Engineer: The binder covers a patch of strands, loops and some helix on the target, fatty-acid oxidation protein subunit alpha from Bacteroidota, whose sequence here may be a single domain.

Target: MEKLTRYQDAVINFMRRYVAETSQEIYHDEVQRRVLIDRENNSFQLLSSGWRGNHYLFGPIFHFDLIDGKIWIQCNNTEREIVDELMADGVDRQDIVLGFVAPAARAFSGFAVA

Starting binder, a 64-residue minibinder: MEEKVIEITKEEFEKYGYYIDPDDEDQAFKTAKEFFKKYLKEEYGYKHLELFRYPDGSFIFIVR

The predicted pose of the binder on its target:
């Protein structure tokens, strides 16, 4: 219970920190970024939606699922080293799964396979 | 550094020598990140990237 809440908080805090660090003074338009938090289903996402000029910027920036006590990084559409930031926040390396990596390749990731 | 929006199609990636597999989303995003690293970060000094993908497979790079 306490570990689950800590891991939920780690991914939520990462996404909120990311939004704070990447906020812009110059704003546009209809684009919004939302931290979507579902603690009941253990699913967490930073979603972009809206138009910037002629570009529709819709989609996840990050997506995390907590499955069987581990953090699955399902989406990282940035240059950020998410794993390093999560481990700095106390997440154990063996509790991280690179979910966007095909199952057969995860053994070579240096992280959990499942 | 000023934020830029750059759209790159599959055909444009291929012009730079990159292949995008239409059935492998992980490969596609990894390739787009490699393109960023080589042609946007190393050459122009961009440090930050957000990627979006259109249904036709084109990528939108938001860089700064």
């Amino acid at each position: 219970m306490e570990k689950l809440t800590r891991y939920q908080d780690a991914v939520i805090n990462f996404m909120r920190r990311y939004v704070a660090e990447t906020s812009q003074e110059i704003y546009h338009d209809e684009v919004q970024r939302r931290v979507l938090i579902d603690r009941e289903n253990n699913s967490f996402q930073l979603l972009s939606s809206g138009w910037r000029g002629n570009h529709y910027l819709f989609g996840p920036i990050f997506h995390f699922d907590l499955i069987d006590g581990k953090i699955w990084i399902q989406c990282n559409n940035t240059e950020r080293e998410i794993v390093d930031e999560l481990m700095a926040d106390g997440v154990d390396r063996q509790d991280i799964v690179l979910g966007f990596v095909a199952p057969a390749a995860r053994a070579f990731s240096g992280f959990a396979v499942a | 550094m000023e934020e830029k929006v750059i759209e790159i199609t599959k055909e444009e990636f291929e012009k730079y020598g990159y292949y995008i597999d239409p059935d492998d989303e992980d490969q596609a995003f990894k390739t787009a990140k490699e393109f960023f690293k080589k042609y946007l970060k190393e050459e122009y000094g961009y440090k930050h990237l957000e990627l979006f993908r259109y249904p036709d497979g084109s990528f939108i790079f938001i860089v700064r």

How do they meet?

Analyst: All structures and outcomes here are computed, not measured. The binder's second strand pairs its backbone with the target loop at N77 and lays side chains against target Y18, R33, L57 and F58. Its second helix meets that same loop, and its N-terminal end reaches target R52 and H55.

Engineer: Take E3R/K47F/L49Q/E50K. E3 forms a salt bridge with target R52, K47 grazes target E79, and the L49 backbone hydrogen-bonds to E79. E50 rests against target Y18, hydrogen-bonds to it and pairs with target R33. How would you classify the effect on binding?

Analyst: Greatly decreased, in the prediction. The variant has no reliable placement on the target. Both charge reversals would put a positive side chain near a target arginine, so repulsion is plausible, but no single substitution can be blamed.

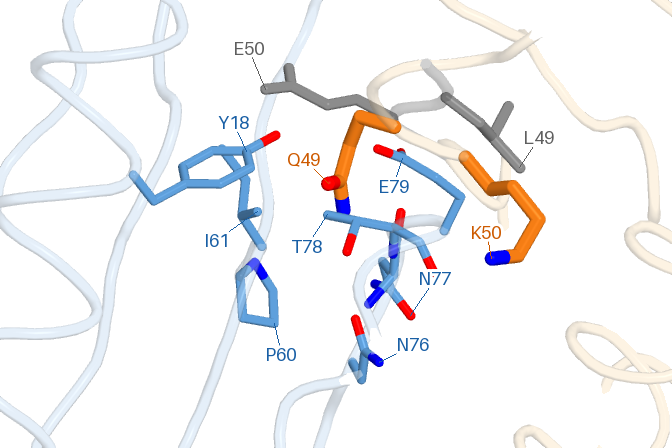
E50K and L49Q, with the variant laid onto the earlier design's pose near target Y18, N77 and E79; old side chains are gray, new ones orange and target residues blue. In every panel, a dashed line is a polar contact in that particular model; some don't hold up in repeat predictions, and the text doesn't count them.

Engineer: Does E50A alone, removing the carboxylate that engages target Y18 and R33, make the binder stickier?

Analyst: No, it is predicted to be less sticky. Alanine only brushes target Y18 and N77. It can form neither the hydrogen bond nor the salt bridge, which probably explains the loss.

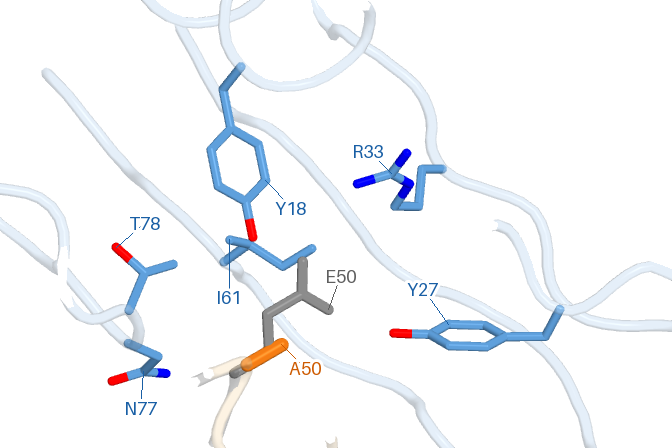
E50A beside target Y18, R33 and N77.

Engineer: In V5A/E7F/E50K/R64I, the old V5 sits against target R52 and H55, E7 skims H55, E50 engages Y18 and R33, and R64 lightly meets target T22. How does affinity change?

Analyst: It probably falls a long way, and again no dependable pose emerges. Both variants carrying E50K fit the idea of repulsion from target R33, though neither isolates it.

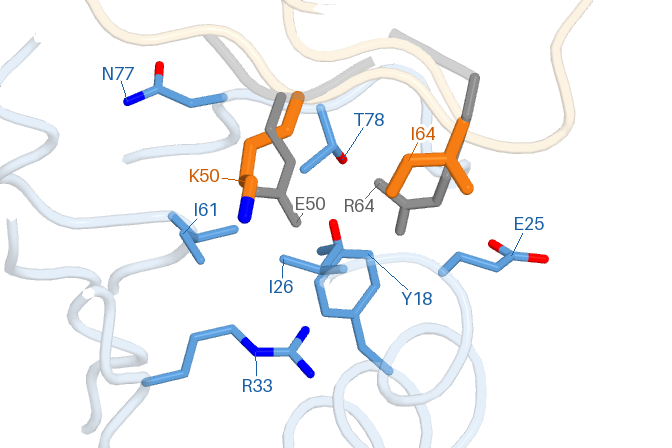
E50K and R64I near target Y18, E25 and R33.

Engineer: The binder's K33 hydrogen-bonds to the backbone of target N76 and T78 and lies against N77. In what direction would K33F move binding?

Analyst: Downward, by prediction. Phenylalanine still touches target N77 but cannot make those hydrogen bonds. Binder F29 loses its packing with N77 and binder Y54 its bond to target H55, despite some new packing at target H55 and Y56. A bulky nonpolar ring may fit poorly beside this polar loop.

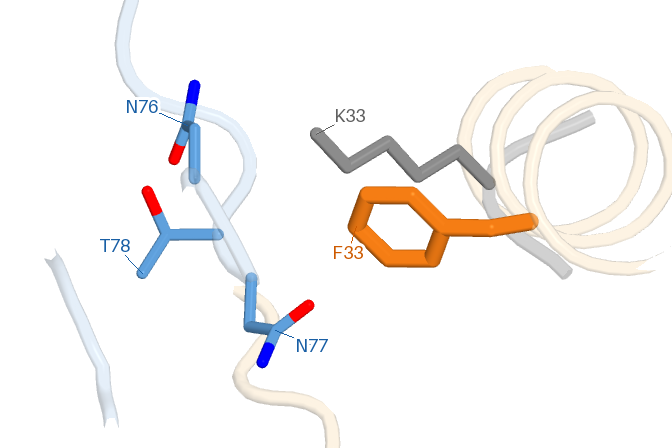
K33F beside target N76, N77 and T78.

Engineer: E50Q puts an amide where the carboxylate meets target Y18 and R33. Does this variant hold on more tightly?

Analyst: Seemingly not; its modelled grip loosens. Glutamine makes only glancing contact with target Y18, R33, I61 and N77. Since it is nearly the same shape as glutamate, the negative charge appears to matter.

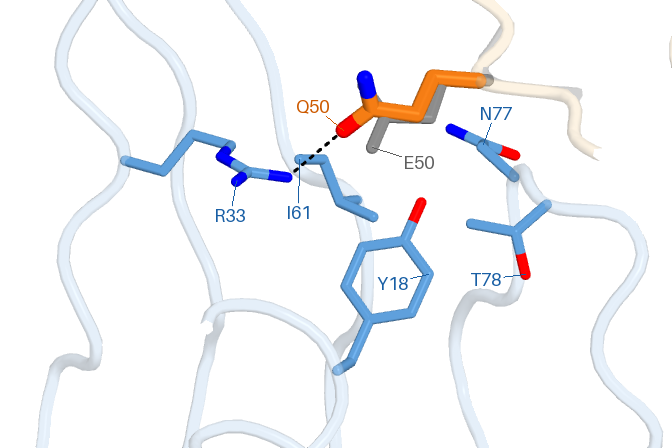
E50Q among target Y18, R33, I61 and N77.

Engineer: F36, in the binder's second helix, just reaches target E79. Does F36L bind better or worse than the parent sequence?

Analyst: Worse; predicted binding drops. Leucine has no lasting target contact, while binder E7 and I60 gain packing with target H55, and L49 with target E79. The contacts don't explain the drop. The ring may help support the binder's own fold.

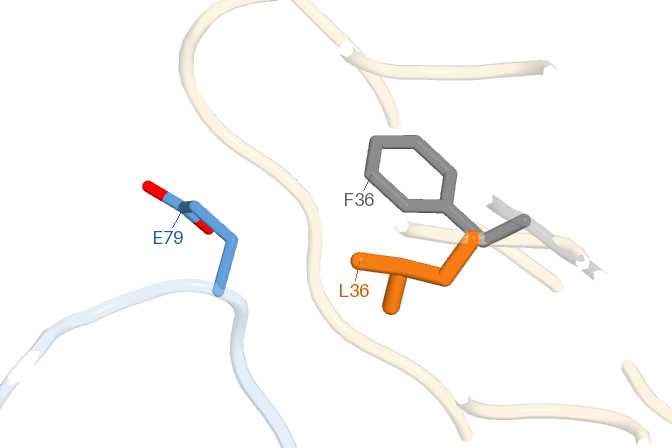
F36L near target E79.

Engineer: The binder's F52 nestles against target S48, L57 and F58. How would you classify F52H?

Analyst: Predicted binding is decreased. Histidine keeps only the packing with L57. Binder E50 shifts its packing from target Y18 to I61, and I60 gains target H55. A smaller, more polar ring probably covers this largely hydrophobic patch less well.

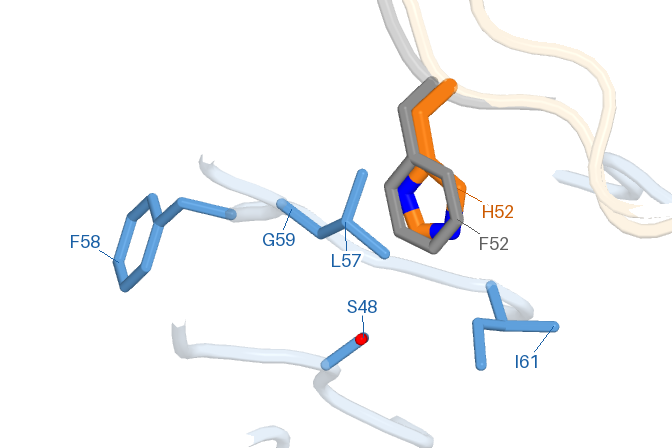
F52H against target S48, L57 and F58.

Engineer: Back at binder K33, with its bonds to the backbone of target N76 and T78, does K33H make it stickier?

Analyst: No, about equally sticky in the prediction. Histidine only grazes target N76, N77 and T78, so lysine's hydrogen bonds look dispensable. Their loss alone is therefore unlikely to explain K33F, and a polar side chain may simply suit this spot better.

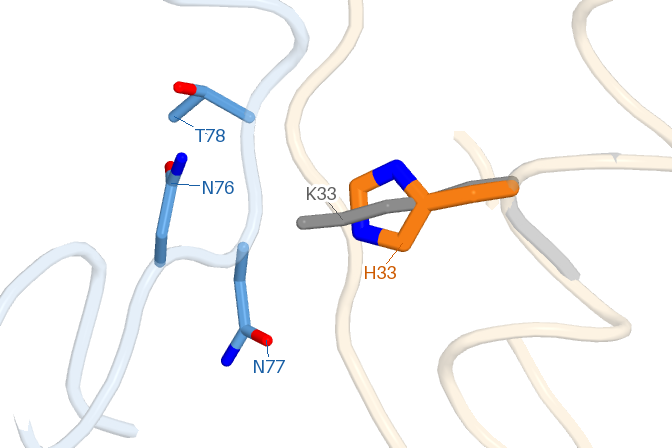
K33H beside target N76, N77 and T78.

Engineer: E7 makes slight contact with target H55. How does E7K change affinity?

Analyst: It probably leaves it unchanged. Lysine is just as loosely engaged. Binder I60 gains packing with target H55 and L57, while Y54 loses its bond to H55. Position 7 seems too peripheral for its charge to count.

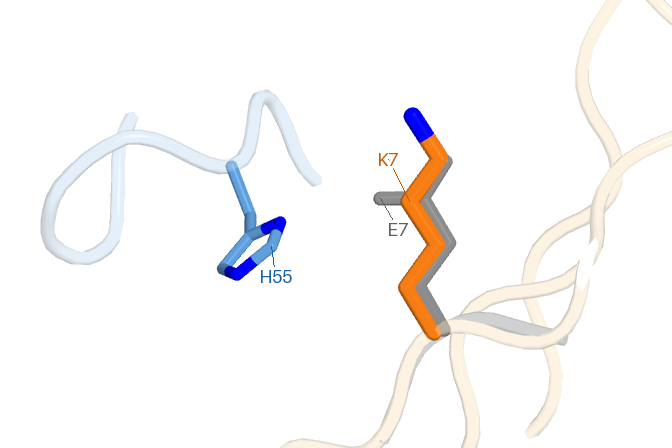
E7K near target H55.

Engineer: D26, in the second helix, brushes target F100 and V101. Which way would D26A move binding?

Analyst: Upward, as predicted, so this variant becomes the parent sequence. Alanine merely skims F100, and no new contact explains the gain. Removing a charge beside nonpolar residues may help, as may alanine's preference for helices.

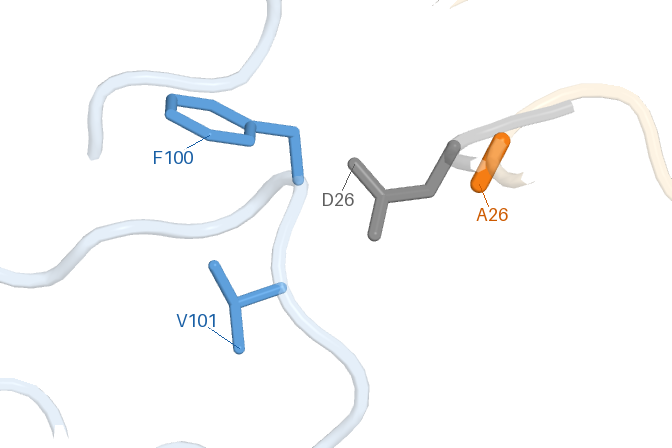
D26A near target F100 and V101.

Engineer: R53, in the second strand, has no persistent target contact. Does the R53P variant hold on more tightly?

Analyst: Seemingly not; the predicted grip loosens. Proline stays clear of the target too, but binder L51 loses its packing against target N77. Proline lacks a backbone NH and restricts the chain, so it may distort the strand that carries the interface.

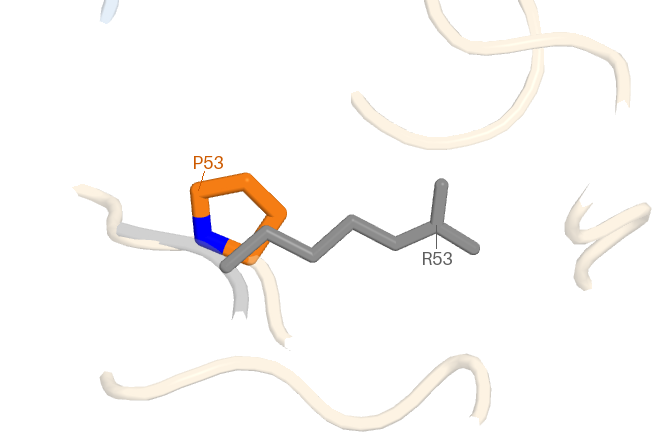
R53P, with no target residue close enough to be drawn.

Engineer: I62, on the third strand, leans on target L57. Is I62V better or worse than the parent sequence?

Analyst: Neither; predicted binding is about the same. Valine still meets L57, so a slightly smaller branched hydrophobe seems sufficient. The parent sequence keeps I62.

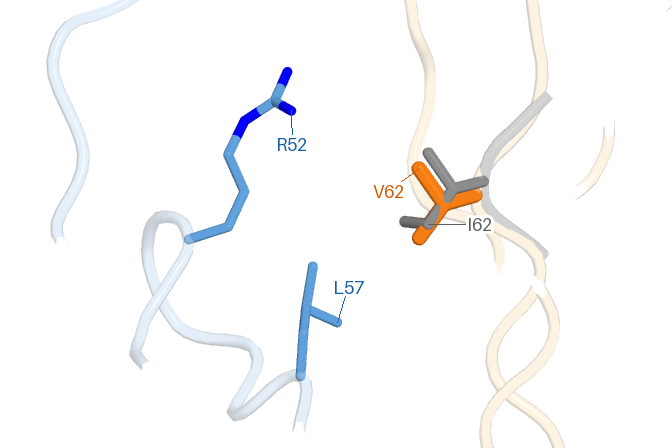
I62V near target R52 and L57.

Engineer: Consider I6F/E50L/L51A/Y54F. I6 has no regular target contact, and E50 engages target Y18 and R33. L51 pairs backbones with target N77 and rests against it, and Y54 hydrogen-bonds to target H55. What is the effect on binding?

Analyst: Decreased, in the prediction. F6 stays off the target, L50 lies against target I61, A51 keeps backbone bonding to N77 without the packing, and F54 grazes target Y56. Binder E3 gains a bond to target H28, but V5, F52 and I62 lose packing with target H55, F58 and L57, respectively. Losing E50 is a likely contributor, given the single substitutions there, but the others may share the cost.

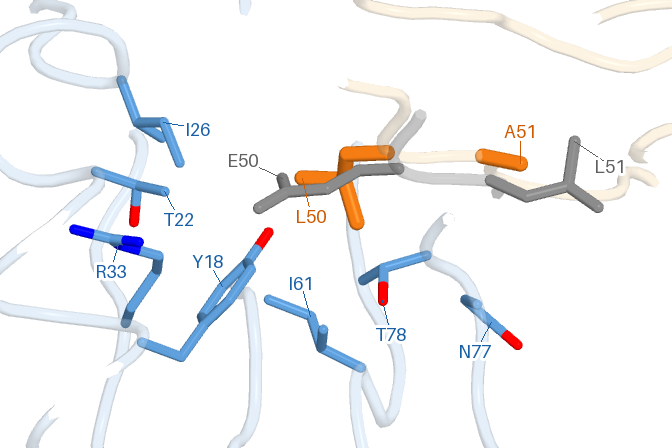
E50L and L51A near target Y18, R33, I61 and N77.

Engineer: E2, at the binder's N-terminal end, makes no sustained contact. Does E2V make it stickier?

Analyst: No, its predicted stickiness is about equal. Valine doesn't engage the target either, so this position probably lies outside the working interface.

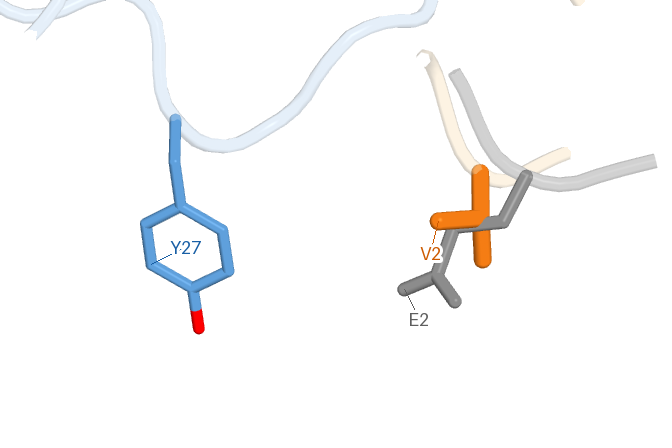
E2V with target Y27 nearby.

Engineer: L51 has that backbone pairing and packing with target N77. How does L51Q change affinity?

Analyst: It probably lowers it sharply. Yet glutamine keeps both interactions and adds a hydrogen bond to N77, so the contacts don't account for the result. One possibility is that this position is partly buried, where shedding water from an amide costs more than the new bond repays.

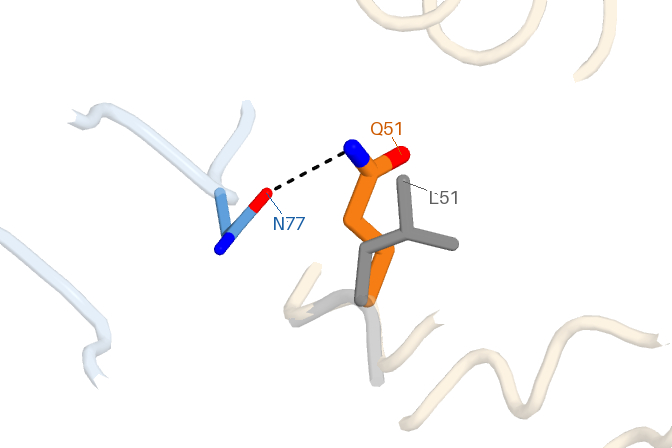
L51Q beside target N77.

Engineer: In F29I/K37R/L51I/Y54K, the old F29 lies against target N77, and K37 has no stable target contact. L51 pairs and packs with N77, and Y54 hydrogen-bonds to target H55. In what direction would binding move?

Analyst: Upward in the prediction, making this the parent sequence. I29 only brushes target N76 and N77, and neither R37 nor K54 holds a target contact. I51 preserves the pairing and packing, and binder I60 gains packing with target L57. Isoleucine is hydrophobic and favors strands, which may suit position 51, but the credit can't be assigned to any one substitution.

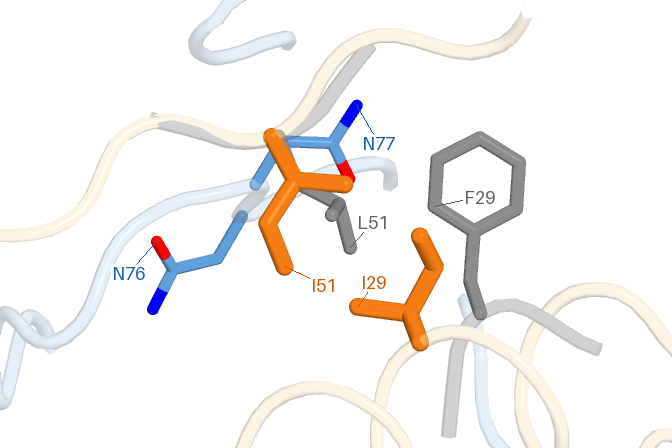
L51I and F29I beside target N76 and N77.

Engineer: Which design is best overall?

Analyst: The one carrying D26A/F29I/K37R/L51I/Y54K. It is predicted to bind far better than the starting binder, with a confidently modelled interface.

Its sequence: MEEKVIEITKEEFEKYGYYIDPDDEAQAIKTAKEFFRKYLKEEYGYKHLEIFRKPDGSFIFIVR

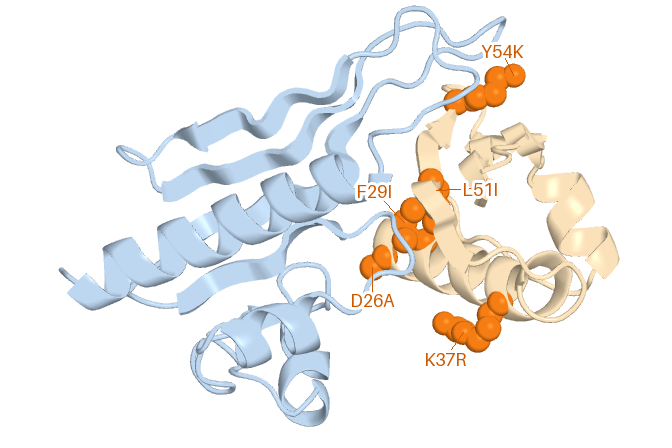
The whole final complex, with the target pale blue, the binder pale orange and the side chains that differ from the start as orange spheres.

Engineer: So what does this target want from a binder?

Analyst: The predictions favor an interface built on the binder's second strand. It needs glutamate at 50 for target Y18 and R33, a hydrophobic residue at 51 with its backbone paired to target N77, and phenylalanine at 52 over target S48, L57 and F58. Binder H48 and the L49 backbone bond to target E79.

Around that strand, binder I60 and either isoleucine or valine at 62 cover target L57. Lysine or histidine serves at binder position 33, alanine is favored over aspartate at 26, and phenylalanine over leucine at 36. Binder E3 and V5 meet target R52, and R64 bonds to the backbone of target T22, though none of the three is varied alone. Binder positions 2 and 7 tolerate the substitutions tried.

The predictions argue against removing the negative charge at 50, placing glutamine at 51 or histidine at 52, and introducing phenylalanine at 33 or proline at 53. They also warn against trusting an extra hydrogen bond when it comes at the cost of a well-placed hydrophobic side chain.